A binder for this site has to meet two chemical demands at once. The target's strands present backbone groups that need hydrogen-bond partners, while the surrounding surface mixes nonpolar side chains with charged ones. The target is 2-amino-4-hydroxy-6-hydroxymethyldihydropteridine pyrophosphokinase from Rhodobacterales, and the sequence may cover just one domain.

Target sequence: MAVSRFWRSPAYPPGSGPDYVNAAAVVRTALGPEDTLAALHRIEATLGRTRTGGRWQARGIDLDLLAMGDLVLPDAATQDQWRALPPEQQVQATPGTLILPHPRLQDRGFVLAPLAEVAPSWRHPRTGRTVSQMLAALDPAALDGMAPLG

Starting binder: MREYLLTITFDYPEDDDDEEPFISEETALSELLSALGPDDEEERAAIRDLFRIVYLIGRAAYLLYREKNGGGRFDPRRSLPFRFRRR

Modelled complex:
Amino acid sequence: MAVSRFWRSPAYPPGSGPDYVNAAAVVRTALGPEDTLAALHRIEATLGRTRTGGRWQARGIDLDLLAMGDLVLPDAATQDQWRALPPEQQVQATPGTLILPHPRLQDRGFVLAPLAEVAPSWRHPRTGRTVSQMLAALDPAALDGMAPLG
Amino acid sequence: MREYLLTITFDYPEDDDDEEPFISEETALSELLSALGPDDEEERAAIRDLFRIVYLIGRAAYLLYREKNGGGRFDPRRSLPFRFRRR
């Protein structure tokens, strides 16, 4: 198991909300991909609940399953299609099934920067690019405002 | 066993210095296992291990943020009720 440093990342658009804390991790599990996602979703719900139930409506915690080994789900054509969608369309369209690797991971500074600390050599099974290569290819603007916290 | 990659993201909590940001580990784990209903001890252990990693990361991130930005603050009065994230 490996965990990156914690990173501060800005909300988008600038000024739209408080900063986030991001980290990436490499974890081992015996769970299959659907059971892993179900567990992650339940953990989000449990840890996102406010104890007092009212003053702040949400304590946002998001867990994004990025990849499990070299699995491509549900299949190569579907994963390719989701990955190729413009970012705006991906926000509006919710997949009805688990898409692995996560279709946006190659575009997100708050994913790739911490992920490069723990899995720089992980290779995307559809594109052949490593995490390090994807990070180097990012538009510098995708890293704006990001900084490690510790 | 299979390795997986994840990210964890959370909002910093409001200005309640005395309030624990998460429910207790024991309570949260109990609720999680009850909701998921694992079929055997191997599945139960896998869920427990995943939960503990995420819980530990979440607490550590919160405590580090508080320590590093003790005088700094979110501006929740300018926050929208929802956030647009690049997911």

This 87-residue minibinder lays its first strand between two target strands and rests two helices alongside. All structures here are predicted, and every verdict on binding is computed from them, not measured. Each mutant is made from, and compared with, the best design so far, called the incumbent.

## Mutant 1: strand position 6

What impact does L6F have on predicted binding strength?

Prediction: Binding strength is essentially unaffected. The binder's Leu6 rests on target Ala25. Phenylalanine keeps that contact and the backbone hydrogen bond, and also reaches target Val27 and Leu63. Meanwhile, binder Thr7 loses its side-chain hydrogen bond to target Asp64, so gains and losses may cancel. The starting design remains the incumbent.

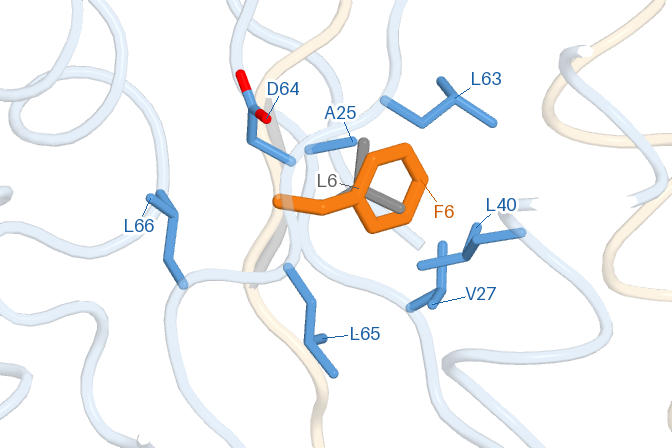
L6F near target Ala25, Val27 and Leu63, with the old side chain gray, the new one orange and target residues blue. In every panel, a dashed line is a polar contact in that particular model; a bond that most other predictions lack is treated as absent in the text.

## Mutant 2: strand position 6

Could you check whether L6R gives the target a stronger predicted partner than the incumbent?

Prediction: No, a weaker one. Arginine loses leucine's packing and backbone hydrogen bond with target Ala25 and only grazes its neighbours. The binder shifts, and the flanking Leu5 and Thr7 lose contacts too. A charged group probably fits poorly among these largely nonpolar residues. Leu6 stays.

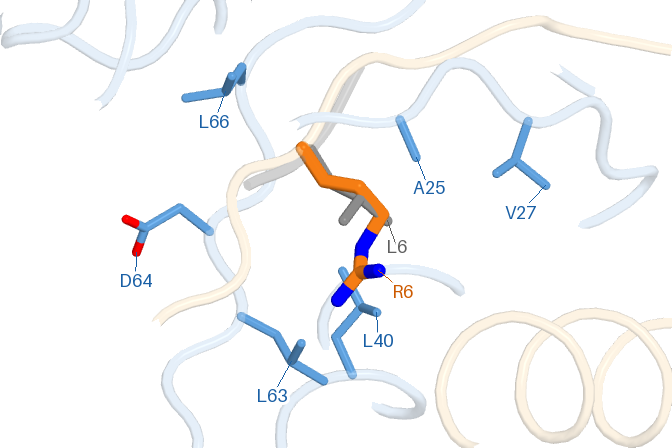
L6R with target Ala25, Val27, Leu40 and Leu63.

## Mutant 3: strand position 8

Is I8F expected to be a favourable change for binding the target?

Prediction: Yes, favourable. The binder's Ile8 lies against target Ile61 and Leu63. Phenylalanine gives up Ile61, keeps Leu63, spreads over Ala23 and Ala25, and adds a hydrogen bond from its backbone to Asn22. The small target alanines plausibly leave room that a flat ring fills well. This mutant becomes the incumbent.

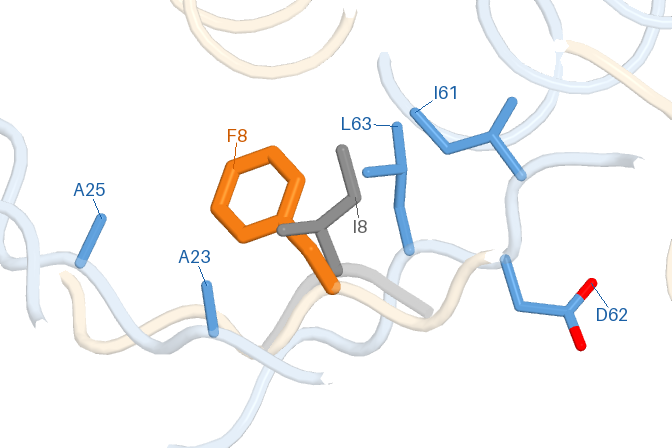
I8F with target Ala23, Ala25, Ile61 and Leu63.

## Mutant 4: helix position 64

If we make L64M, do we lose predicted affinity?

Prediction: No, affinity is kept. In the binder's second helix, leucine and methionine both touch target Phe6 and Leu149. This patch seems to accept either nonpolar side chain of roughly that size. With nothing gained, the incumbent keeps Leu64.

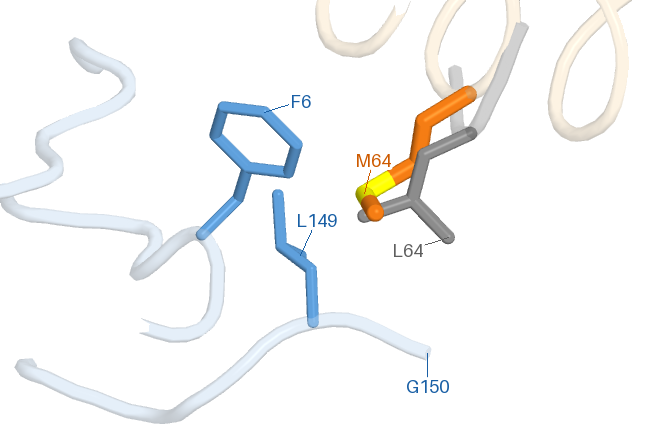
L64M with target Phe6, Leu149 and Gly150.

## Mutant 5: strand position 6

How does L6F affect modelled binding strength now that the binder carries Phe8?

Prediction: Binding strength decreases. In this incumbent, Leu6 already reaches target Val27, Leu40 and Leu65. Phenylalanine retains the latter two but loses Val27, and binder Arg2 comes away from target Leu31 and Gly32. The same edit is neutral beside Ile8, so two rings on one face of the strand may compete for space. Leu6 stays.

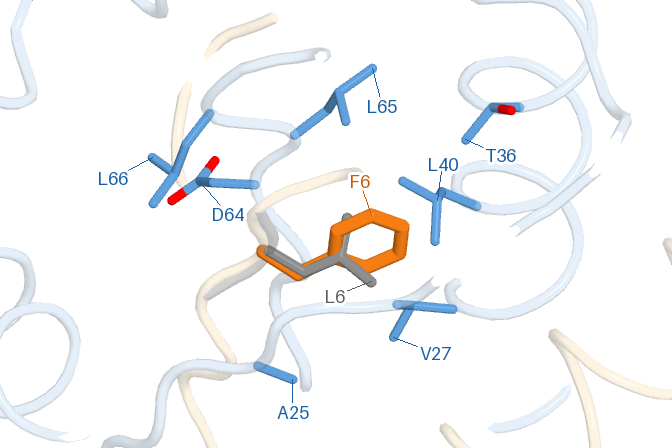
L6F with target Val27, Leu40 and Leu65.

## Mutant 6: helix position 50

Does L50I give the target a stronger predicted partner than the incumbent?

Prediction: No, a weaker one. The binder's Leu50, in the second helix, contacts target Leu40. Isoleucine meets Thr29 and Ile43 instead, and binder Arg2 and Tyr4 lose contacts along the target loop from Leu31 to Pro33. The two side chains are equal in size, so isoleucine's branching nearer the backbone is a likely cause. The edit is dropped.

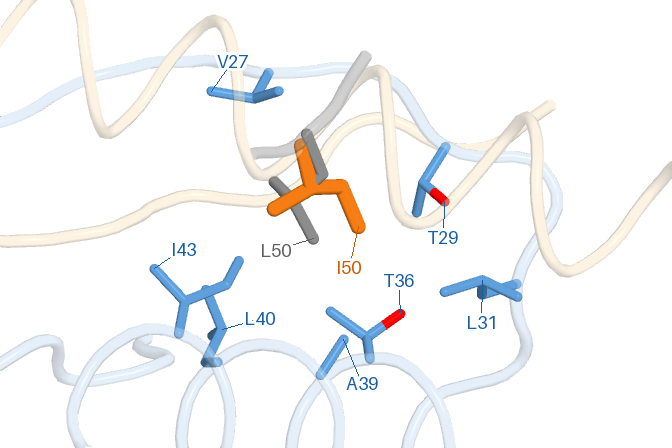
L50I with target Thr29, Leu40 and Ile43.

## Mutant 7: strand position 8

Could you say whether F8N is favourable for modelled binding?

Prediction: No, strongly unfavourable. Asparagine preserves the backbone pairing with target Ala23 and still touches Leu63, but the ring's packing over Ala23 and Ala25 disappears, as does the hydrogen bond to Asn22. A short polar amide probably leaves this nonpolar space underfilled, consistent with the gain from isoleucine to phenylalanine. Phe8 stays.

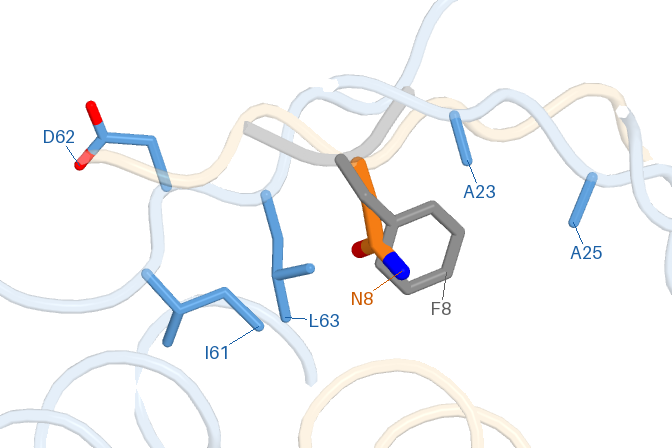
F8N with target Ala23, Ala25 and Leu63.

## Mutant 8: loop position 13

Does P13R cost us any predicted affinity?

Prediction: Yes, affinity falls. The binder's Pro13, just beyond the strand, only brushes target Arg59. Arginine lies against that residue and hydrogen-bonds to target Gln57, but the binder shifts and its Tyr12 loses backbone pairing with target Asp19. Proline's rigidity may help hold the end of the strand in place. The incumbent is unchanged.

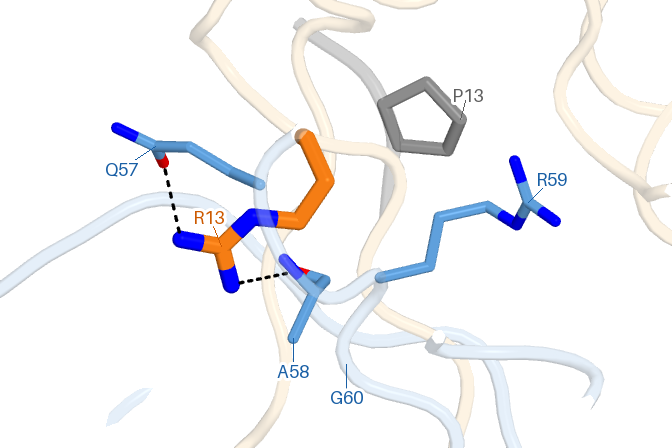
P13R with target Gln57 and Arg59, the old binder laid onto the new pose.

## Mutant 9: tail position 85

What does R85E do to computed binding strength?

Prediction: Binding strength is about the same. Near the binder's C-terminus, Arg85 forms a salt bridge with target Asp62. Glutamate loses that bridge and settles against target Ala2 and Val118. Tolerance of a full charge reversal suggests that this part of the tail can rearrange and that the bridge matters little. The incumbent retains Arg85.

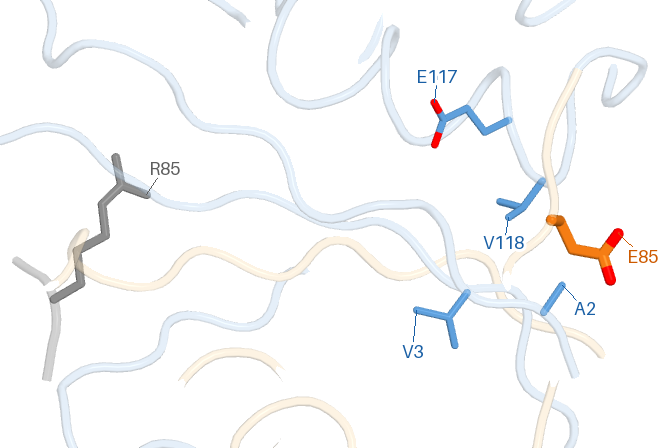
R85E with target Ala2 and Val118, the old binder laid onto the new pose.

## Mutant 10: helix position 53

With I53E, does the target get a stronger predicted partner than the incumbent?

Prediction: No, a far weaker one. The binder's Ile53, in the second helix, covers target Met1 and Val27. Glutamate keeps only Met1, and the binder moves, making new helix contacts while its Arg2 and Tyr4 lose others. The likely problem is the cost of pulling a carboxylate out of water to face nonpolar side chains. Ile53 stays.

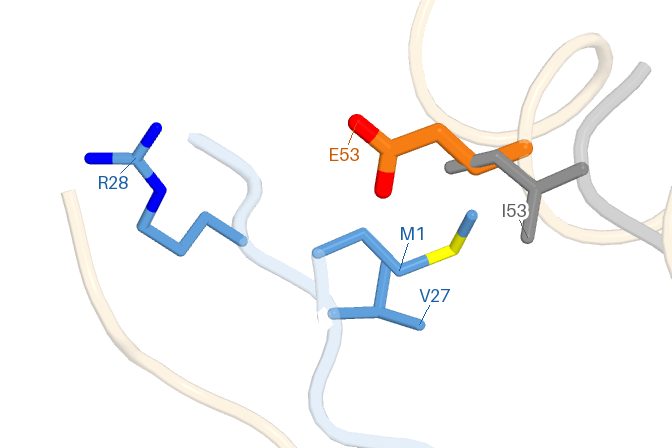
I53E with target Met1, Val27 and Arg28.

## Mutant 11: strand position 7

Is T7R a favourable change for predicted binding?

Prediction: No, unfavourable. The binder's Thr7 hydrogen-bonds to the backbone of target Ala23 and sits against Asp64 and Leu66. Arginine trades that bond for one to Asn22, forms a salt bridge with Asp64, and reaches Phe110 and Val111. It also brings its positive charge close to target Arg108. Repulsion or crowding may outweigh the additions. Thr7 is kept.

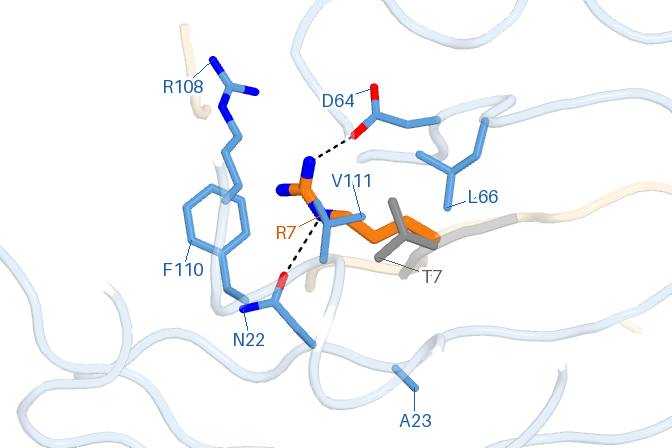
T7R with target Asn22, Asp64, Arg108, Phe110 and Val111.

## Mutant 12: strand position 10

If we make F10T, is affinity expected to drop?

Prediction: Yes, affinity falls. The binder's Phe10 spans target Val21 and Ile61, one on each side of the binder strand. Threonine holds on to Val21, including the backbone hydrogen bond, but no longer contacts Ile61. It is probably too short and polar to bridge them. The edit is not carried forward.

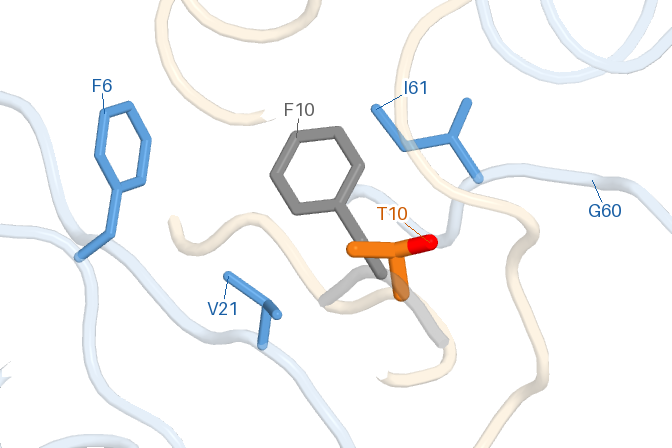
F10T with target Val21 and Ile61.

## Mutant 13: helix position 31

What is the impact of E31F on modelled binding strength?

Prediction: Binding strength hardly changes. Glu31, in the binder's first helix, forms a salt bridge with target Arg49. Phenylalanine instead lies against Arg49 and Thr46, while binder Tyr12 loses contact with target Asp19. Packing along the arginine may roughly make up for the lost charge pair. The incumbent keeps Glu31.

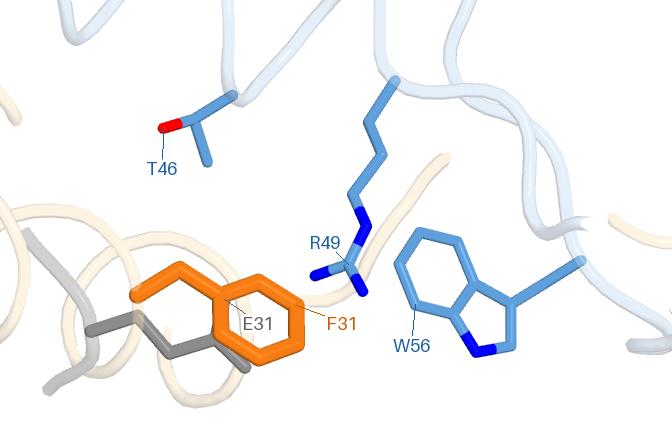
E31F with target Thr46, Arg49 and Trp56.

## Mutant 14: strand position 10

Could you check whether F10L makes a stronger predicted partner than the incumbent?

Prediction: No, an equivalent one. Like phenylalanine, leucine touches both target Val21 and Ile61 and maintains the backbone pairing. Set beside the threonine result, this suggests that the position needs nonpolar reach but not necessarily an aromatic ring. Phe10 remains.

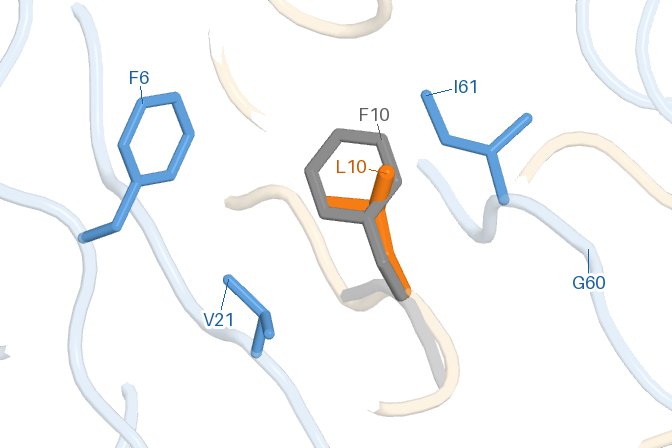
F10L with target Val21 and Ile61.

## Mutant 15: strand position 11

Does D11Q count as favourable for computed binding?

Prediction: Yes, favourable. In the incumbent, Asp11 makes only glancing contact at the end of the strand. Glutamine hydrogen-bonds to the backbone of target Pro18, rests on Pro18 and Tyr20, and pairs its own backbone with Arg59 and Gly60. A few hydrogen bonds elsewhere on the strand are lost. The longer, neutral side chain probably reaches further and avoids placing a negative charge near target Asp19. The new incumbent carries I8F/D11Q.

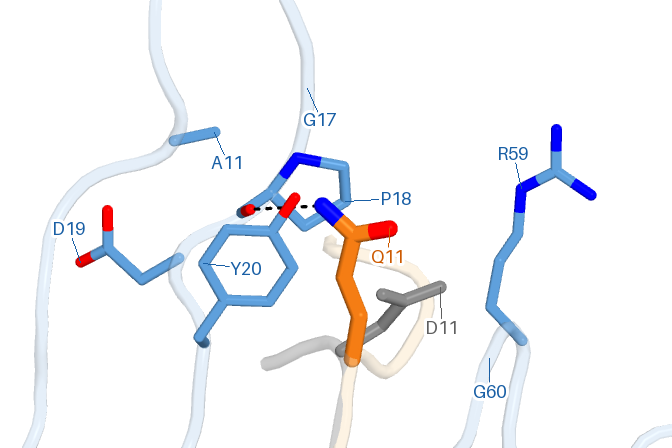
D11Q with target Pro18, Asp19, Tyr20, Arg59 and Gly60.

## Mutant 16: helix position 50

If we make L50I with Gln11 in place, do we lose predicted affinity?

Prediction: Yes, affinity falls. The binder's Leu50 now contacts target Leu40 and Ile43, whereas isoleucine merely skims both. Binder Arg2 again loses contact with target Leu31 and Gly32. In both backgrounds, isoleucine fails to keep firm contact with Leu40, which supports a preference for leucine's shape. Leu50 stays.

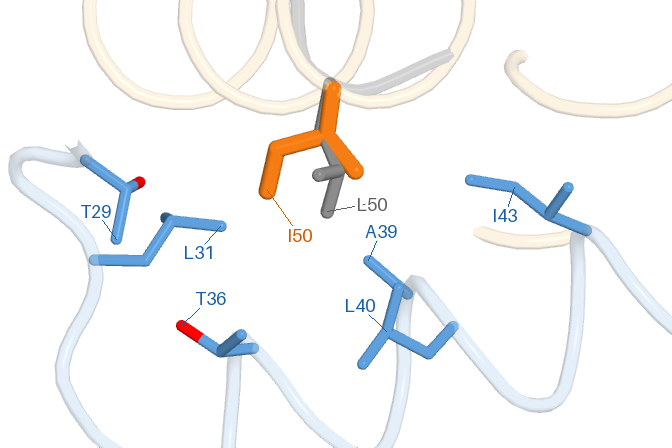
L50I with target Leu31, Leu40 and Ile43.

## Mutant 17: loop position 23

How does I23P affect predicted binding strength?

Prediction: Binding strength increases. The binder's Ile23 touches target Trp56, while proline has no lasting contact with the target, so direct packing does not explain the gain. Next door, binder Phe22 now meets target Leu47 and Ile61, and further off, binder Glu3 gains a salt bridge with target Arg28. Proline may stiffen the loop in a shape that presents Phe22. The incumbent now carries I8F/D11Q/I23P.

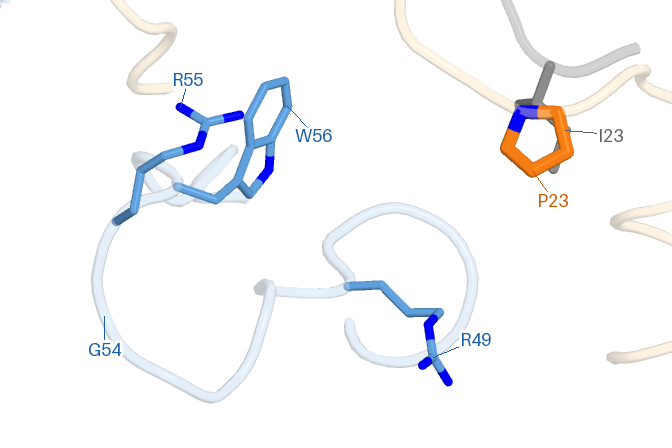
I23P with target Arg49, Gly54, Arg55 and Trp56.

## Mutant 18: helix position 28

Does A28H offer the target a stronger predicted partner than the incumbent?

Prediction: No, a far weaker one. Ala28, in the binder's first helix, only just reaches target Thr46 and Leu47. Histidine presses against both, but binder Phe22 loses target Leu47 and Ile61, and binder Leu32 loses target Ile43. The bulky ring probably acts as a wedge, displacing useful nonpolar contacts. Ala28 stays.

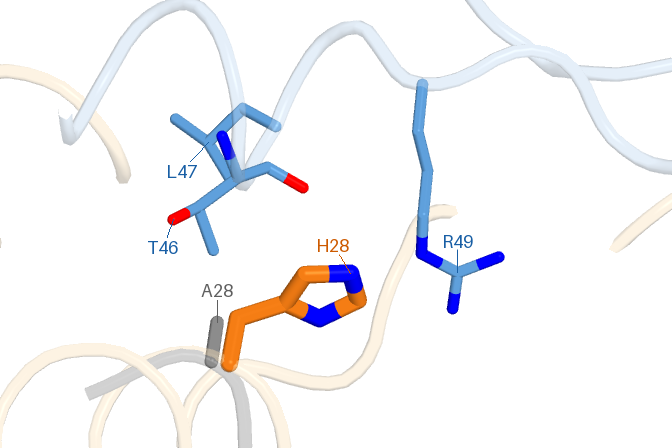
A28H with target Thr46, Leu47 and Arg49.

## What this target wants from a binder

The best design overall carries I8F/D11Q/I23P. It is predicted to bind far better than the starting design, and its modelled interface is a confident one.

Final sequence: MREYLLTFTFQYPEDDDDEEPFPSEETALSELLSALGPDDEEERAAIRDLFRIVYLIGRAAYLLYREKNGGGRFDPRRSLPFRFRRR

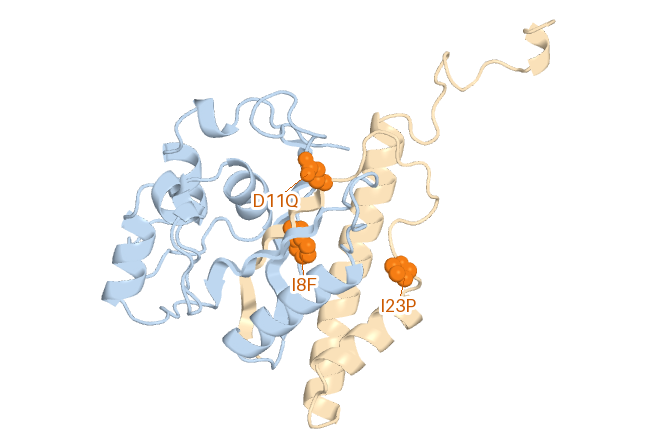
The whole final complex, with the target pale blue, the binder pale orange and the side chains that differ from the start as orange spheres.

The predictions favour a binder whose residues 2 to 11 pair with target strands on both sides. One face of this strand should be nonpolar and matched to the space: leucine at 6 when 8 is phenylalanine, that ring over target Ala23 and Ala25, and phenylalanine or leucine at 10 to span target Val21 and Ile61. On the other face, threonine is preferred to arginine at 7, and glutamine to aspartate at 11.

Around the strand, the predictions favour binder Leu50 against target Leu40, nonpolar Ile53 over target Met1 and Val27, a small residue at 28, and proline at loop positions 13 and 23. Binder positions 31, 64 and 85 each tolerate the one alternative tried.

They argue against charges at binder positions 6 and 53, short polar side chains at 8 and 10, isoleucine at 50 and bulk at 28. Extra contacts are no guarantee of better predicted binding: a new side chain seems to help only when it suits the local chemistry and leaves the main packing around it intact.